# Fitting a minibinder to a DUF899 protein

A phenylalanine sits on a loop of our target, a DUF899 domain-containing protein from Aerococcaceae, where two helices of a 71-residue minibinder close around it. All structures and binding outcomes here are computational estimates, and none has been measured.

Target sequence: MSHIDDEIRELSLELYQTYTKLQELKKQKEPQPVKNYEFLTENHKPIHLLDMFKDQDYMIVIHNMGGKCSWCTAWADGFSGIYPLISKEAAFYVSSPDSPEQQAVIKSERGWQFPMVSIAESRFTKDMGFQEGTSYFPGLSVFVKNADETISRINSAPIGPSDQFGVLWHLYDLLPNNPMS

Starting binder: KSAMQIEAEELLDEYLNKKKDLSNKERFSGFVKALDELIEKYEKEDGNYDHHQLTYIKYKFLQMIMIGIYQ

Co-folded model of the target and the binder:
């Protein structure tokens, strides 16, 4: 019993240290220049990527695959829960291939607080590496607005079960049996 | 482990470790297609998996291949 507790402690510390080192390495990657893409919001308003920053220097964009996927909706529900906190530190948008009309409907139905953009008419998601052909992949990108008003991507990650961004997966793993196993 | 998960693990290993002569784009695209076919197989033939479970496996392994090829 104390041996198992010692092993859990050691692995937990190693996981934390490995996670911290990974984040340090990601910050060392060269920023990727990004075009000033144009989108429509869920209210049919044109907006450019640069304008989405508003008064913030950094922006997080979630690459969501649309309202037809229940996991995609569950991810967005989670982000909506933390949106009031993260929006104080960075601009935060959820993008999806849904039309503005579809985005408005699901946003209203689920009570999502974050703003959205439709990428249906844009190469943005493909250029960011979260689309191949007609297939979309869940993820996120982090952007910086440079002093000369150019845009760079400084981070990206895939989203999925057991990722670093979803509380749900980790709570499932603490149950005697993961319900998704 | 479910049979679907075991087969998905085998596909992941194949495309990450055994198809090294393919470009990263070819490995990624090939894996995505193979995984979609696997999910469809279990959706049609088994009938024991709901949409939530099928997409859980799909996005778990898409995440893994993206990490293995692009991270």
């Amino acid at each position: 019993m104390s041996h198992i507790d010692d092993e859990i402690r050691e692995l937990s510390l190693e996981l934390y240290q490995t996670y911290t080192k990974l984040q340090e390495l990601k910050k060392q990657k060269e920023p990727q220049p990004v075009k000033n893409y144009e989108f429509l919001t869920e209210n049919h308003k044109p907006i450019h990527l640069l304008d989405m920053f508003k008064d913030q220097d950094y922006m997080i964009v979630i690459h969501n695959m649309g309202g037809k996927c229940s996991w995609c909706t569950a991810w967005a529900d989670g982000f909506s829960g933390i949106y009031p906190l993260i929006s104080k530190e960075a601009a935060f948008y959820v993008s999806s291939p849904d039309s503005p009309e579809q985005q408005a409907v699901i946003k209203s139905e689920r009570g999502w607080q974050f703003p959205m953009v439709s990428i249906a008419e844009s190469r943005f998601t493909k250029d960011m590496g979260f689309q191949e052909g007609t297939s979309y992949f869940p993820g996120l990108s982090v952007f910086v607005k440079n002093a000369d008003e150019t845009i760079s991507r400084i981070n990206s990650a895939p989203i999925g079960p057991s990722d670093q961004f979803g509380v749900l997966w980790h709570l499932y793993d603490l149950l005697p049996n993961n319900p998704m196993s | 482990k479910s049979a679907m998960q075991i087969e998905a693990e085998e596909l992941l290993d194949e495309y990450l470790n055994k198809k090294k002569d393919l470009s990263n784009k070819e490995r990624f695209s090939g894996f995505v297609k193979a995984l979609d076919e696997l999910i469809e197989k279990y959706e049609k033939e088994d009938g024991n998996y709901d949409h939530h479970q099928l997409t859980y496996i799909k996005y778990k392994f898409l995440q893994m291949i993206m990490i293995g090829i692009y991270q």

That phenylalanine is target F137. The binder's second helix meets it and nearby E132, while the third runs from target W71 past the P158–P161 stretch. Each candidate edits the binder and is compared with the baseline, the best design so far.

## The third helix and its neighbors

Problem: What happens with K60R and M66F, both on the third helix?

Solution: The pair is predicted to diminish binding sharply. In the baseline, binder K60 lies against target P161, and binder M66 fits among target F130, F137 and P158. A rigid ring may fit there less easily than flexible methionine, but the candidate has no reliable pose to confirm this.

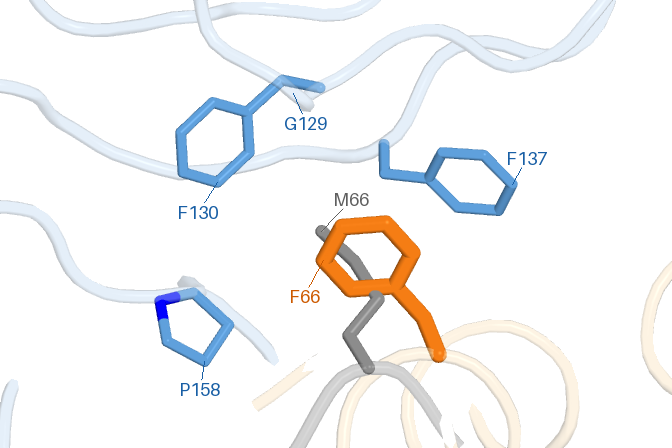
M66F near target F130, F137 and P158, with the old side chain gray, the new one orange and target residues blue. Here and below, any dashes link polar atoms that lie close in one sampled model; only those that persist from model to model count as bonds in the text.

Problem: How do the smaller side chains of Y56L and L62S fare?

Solution: Predicted binding falls steeply, and no convincing complex forms. Binder Y56 spans target P161, W169 and M180, while binder L62 rests on F137. Both edits remove nonpolar surface, so either could be responsible.

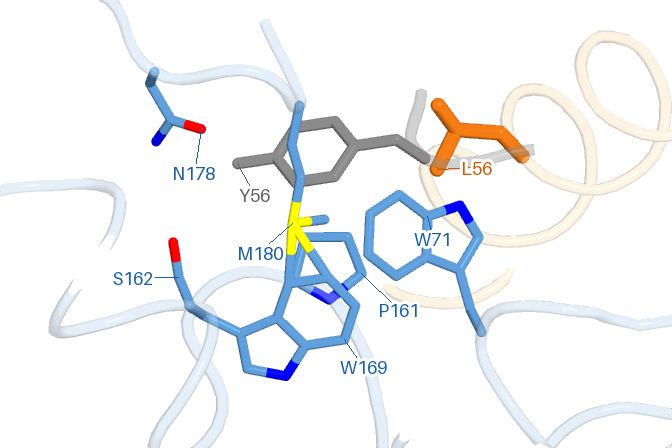
Y56L beside target W71, P161, W169 and M180.

Problem: What about T55I with L62E?

Solution: These edits are predicted to diminish binding greatly, leaving the pose uncertain. Binder T55 only grazes target W71. Glutamate at binder position 62 would put a charge where leucine covers target F137, a plausible cost, though T55I is not tested alone.

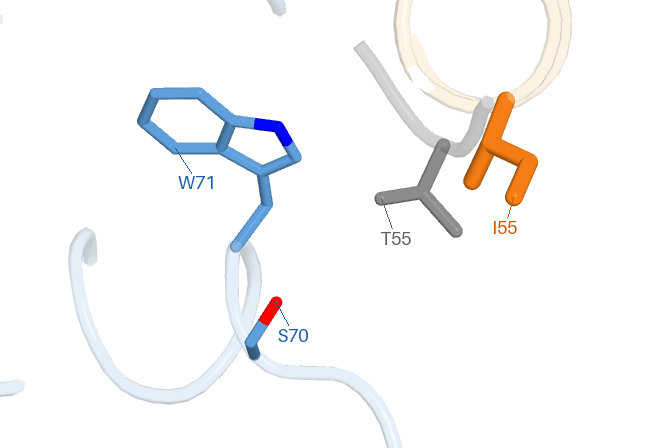
T55I near target S70 and W71, with the candidate laid onto the earlier design's pose.

Problem: What follows from S29N, H52S, T55H and Q63L together?

Solution: A large loss of binding is predicted. In the baseline, binder S29 hydrogen-bonds to target E132, binder H52 leans on W71 and M180, and binder Q63 bonds to the backbone of P161. Leucine's side chain cannot make that last bond, but without a dependable pose we cannot single out a cause.

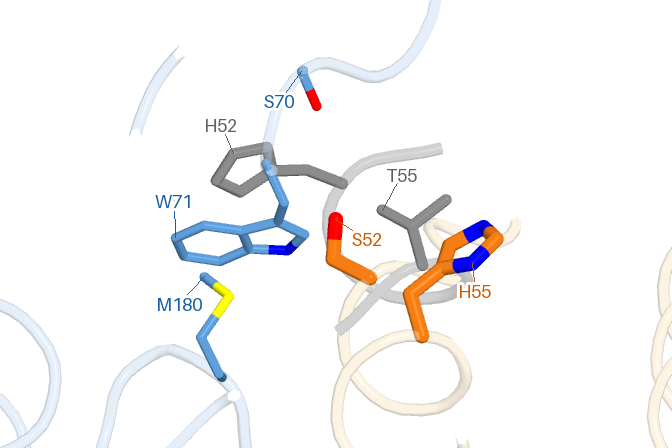
H52S and T55H near target S70, W71 and M180, superimposed on the earlier design's pose.

Problem: Can leucine serve on both helices, through F28L and M66L?

Solution: The combination is predicted to diminish binding severely, with no trustworthy placement. Binder F28 touches target E132 and F137, and binder M66 also meets F137. Leucine is nonpolar too, so reach and shape may matter here. The starting design remains the baseline.

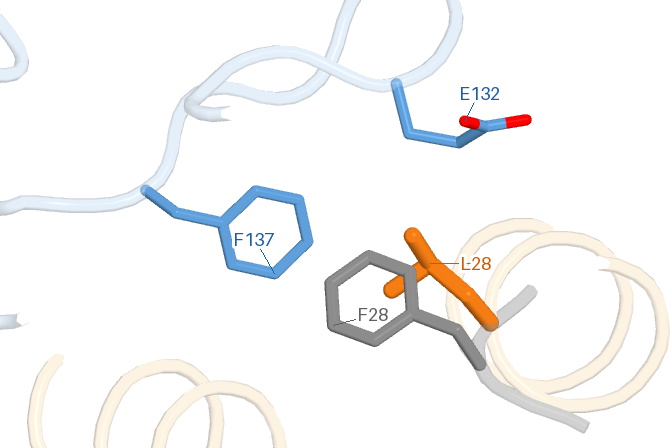
F28L next to target E132 and F137.

## Around the target's prolines

Problem: What do the tyrosines of Q63Y and Q71Y bring?

Solution: They are predicted to boost binding, and both enter the baseline. Binder Y63 gives up glutamine's backbone hydrogen bond but spreads over target P158, I159, G160, S162 and D163. In the binder's terminal loop, Y71 turns a glancing contact into packing along target S156, A157 and P158, with a hydrogen bond to S156.

Flat rings plausibly suit this stretch, where small residues and proline offer a surface to lie on. The pose also shifts, and binder Y56 gains contact with target Y172, so the credit cannot be divided.

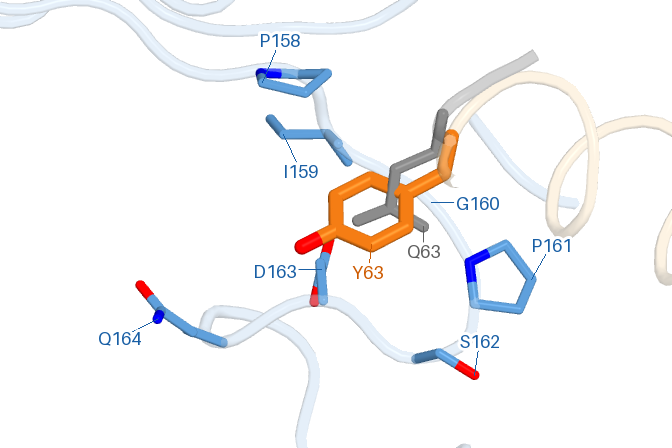
Q63Y along the target stretch from P158 to Q164.

Problem: How does the new baseline respond to V32E and I67F?

Solution: Computed binding drops heavily, and the pose becomes unreliable. Binder V32 contacts target F137, and binder I67 contacts P158. Glutamate could be unwelcome beside the ring and acidic E132, or phenylalanine could crowd the proline.

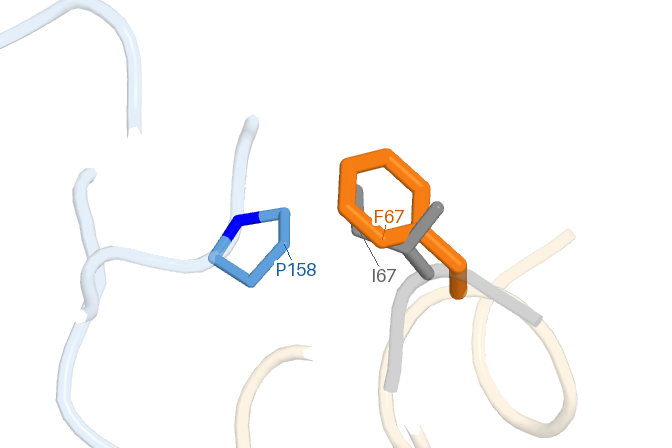
I67F beside target P158.

Problem: And Q5R, Y59F and Y63K?

Solution: This set is predicted to diminish binding drastically, with no credible pose. Binder Q5, on the first helix, just brushes target S181, while binder Y59 sits among M65, C69, W71 and W75. Y59F keeps its ring, whereas Y63K removes the ring covering the proline stretch, making it a reasonable but unproven suspect.

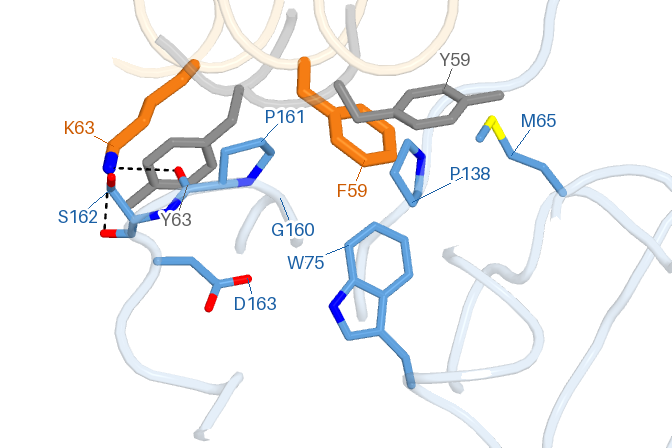
Y59F and Y63K amid target M65, W75, P138, P161 and D163.

## The edges of the interface

Problem: What is the effect of F28M, H52D and Y71Q?

Solution: Together they are predicted to diminish binding. Binder M28 still touches target F137, and binder D52 keeps the backbone hydrogen bond that H52 now makes to target W71. Binder Q71, however, loses steady contact with the target, and binder S29 loses its bond to E132. The lost terminal packing may explain part of the decline.

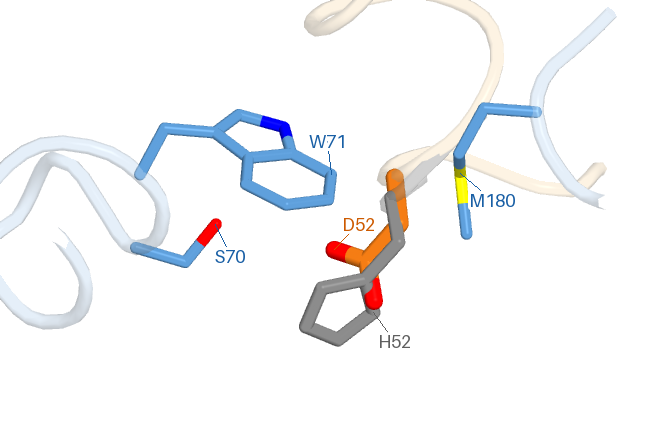
H52D near target S70, W71 and M180.

Problem: Suppose F28M, H52D and Y71Q are joined by M66Q?

Solution: Predicted binding again falls below the baseline, with the same contacts lost. Binder Q66 keeps target P158 but trades F130 for F137. Binder K25 gains a salt bridge to target E132, which apparently does not make up for the losses.

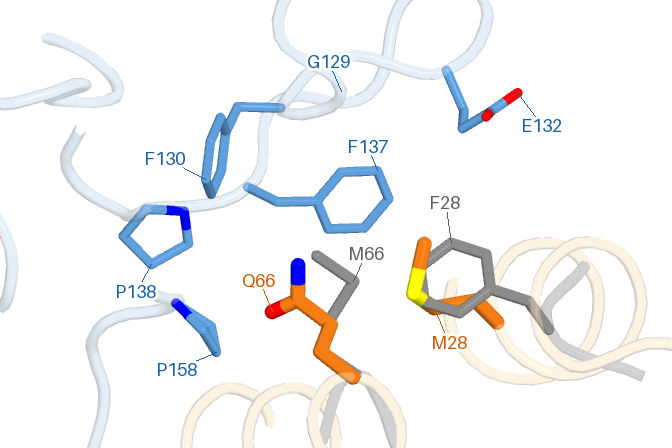
M66Q and F28M near target F130, E132, F137 and P158.

Problem: How do Q5D, S29K, H52D and T55Q fare?

Solution: The set is predicted to boost binding and becomes the baseline. Binder K29 replaces serine's hydrogen bond to target E132 with a salt bridge, and binder K25 forms another. Binder D5 bonds to target S181, while binder D52 adds a bond to S70 and keeps the one to target W71. Binder Q55 only skims that tryptophan, where threonine had come to make a hydrogen bond.

The likely benefit is better polar pairing, with lysines facing an acid and aspartates facing serines. H52D also appears in weaker candidates, so it guarantees nothing alone.

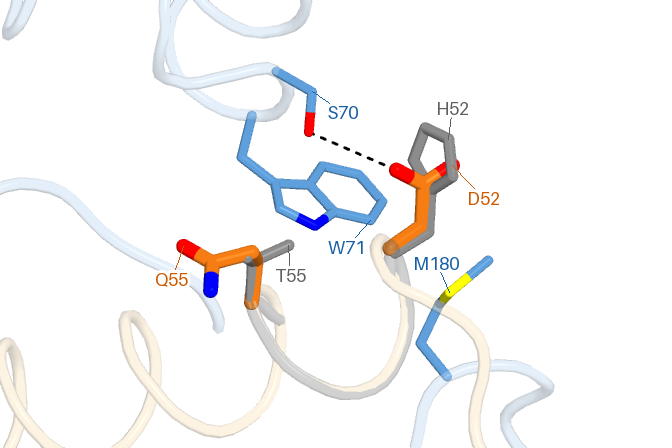
H52D and T55Q beside target S70, W71 and M180.

## The tryptophan patch and the F137 loop

Problem: What comes of D5S, Y56F and Y59L?

Solution: They are predicted to diminish binding. Binder S5 lets go of target S181. Without a hydroxyl, binder F56 loses the hydrogen bond to target N178 and also leaves Y172. Binder L59 loses target C69 but reaches P138 and P161. Binder Q55 gains packing, yet binder K25 and Q53 lose their links to target E132 and P179. The lost polar contacts may outweigh the new packing.

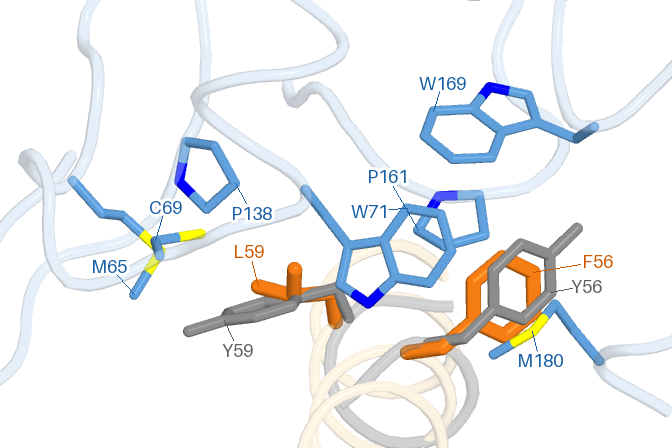
Y59L and Y56F among target M65, C69, W71, P161 and W169.

Problem: What do D36E and M66Q do?

Solution: A large decline in binding is predicted. Neither residue at binder position 36 holds a steady target contact. Binder Q66 again exchanges target F130 for F137, while binder F28 leaves F137, and binder D5 and K25 lose their polar links. A polar amide may suit this nonpolar cluster poorly, although D36E could contribute.

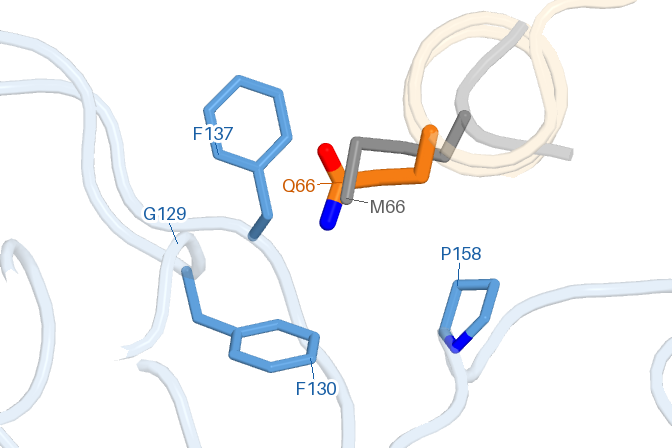
M66Q near target G129, F130, F137 and P158.

Problem: What results from F28R, Q55Y and Y59F?

Solution: These edits are predicted to boost binding, and all join the baseline. Binder R28 keeps contact with target F137 while adding a salt bridge to E132 and hydrogen bonds to the backbones of G129 and Q131. Arginine's long stem and charged tip seem suited to this mixed surface.

Binder Y55 packs against target M65, K68 and C69, which glutamine did not. Binder F59 leaves M65 but keeps C69, W71 and W75, adding C72, P138 and I159 through P161. Losing the hydroxyl may let it settle into this nonpolar patch, though Y59F also appeared in a much weaker candidate.

Elsewhere, binder V32 gains contact with target E132, and binder D36 and H51 bond to target S135 and the K68 backbone. The binder's D5 bond and its K25 and K29 salt bridges disappear.

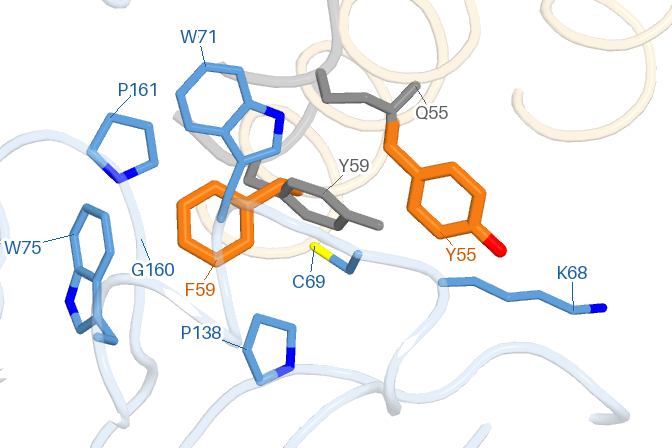
Y59F and Q55Y among target K68, C69, W71, W75 and P161.

Problem: How do V32T and Y55M compare?

Solution: The pair is predicted to diminish binding, so the baseline stands. Binder T32 only brushes target S135 and F137, where valine packed against E132 and F137. Binder M55 gives up target M65, K68 and C69 for a faint touch on W71. Bonds to target Q131, S135 and K68 also vanish. Some packing is gained elsewhere, but the original side chains seem to support their polar neighbors better.

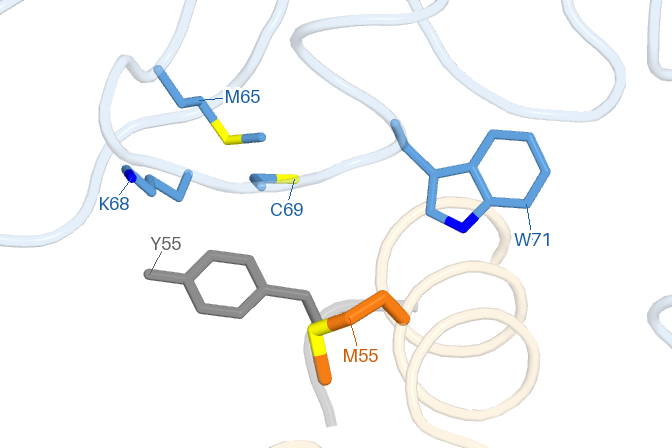
Y55M near target M65, K68, C69 and W71.

## What this target wants

The best design is the baseline produced by F28R, Q55Y and Y59F, which also carries Q5D, S29K, H52D, Q63Y and Q71Y. It is predicted to bind far better than the start, with a confidently modelled interface.

Final binder: KSAMDIEAEELLDEYLNKKKDLSNKERRKGFVKALDELIEKYEKEDGNYDHDQLYYIKFKFLYMIMIGIYY

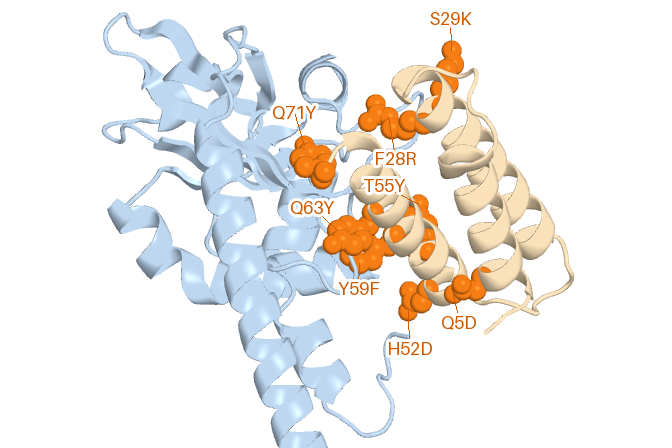
The final complex, with the target pale blue, the binder pale orange and side chains that differ from the start as orange spheres.

The predictions favor aromatic binder residues at the core: Y55, Y56 and F59 around target C69, W71 and P161, and Y63 and Y71 along target S156 to D163. They favor nonpolar V32, L62 and M66 against target F137, with I67 on P158. At the rim, they favor binder R28 and K29 facing target E132, and hydrogen-bonding D36, H51 and D52 facing S135, K68 and S70.

They weigh against polar replacements at binder positions 32, 62 and 66, against removing the rings at 55, 56, 59, 63 or 71, and against swapping M66 even for another nonpolar residue. Because the edits came in groups, these preferences are inferences from combinations.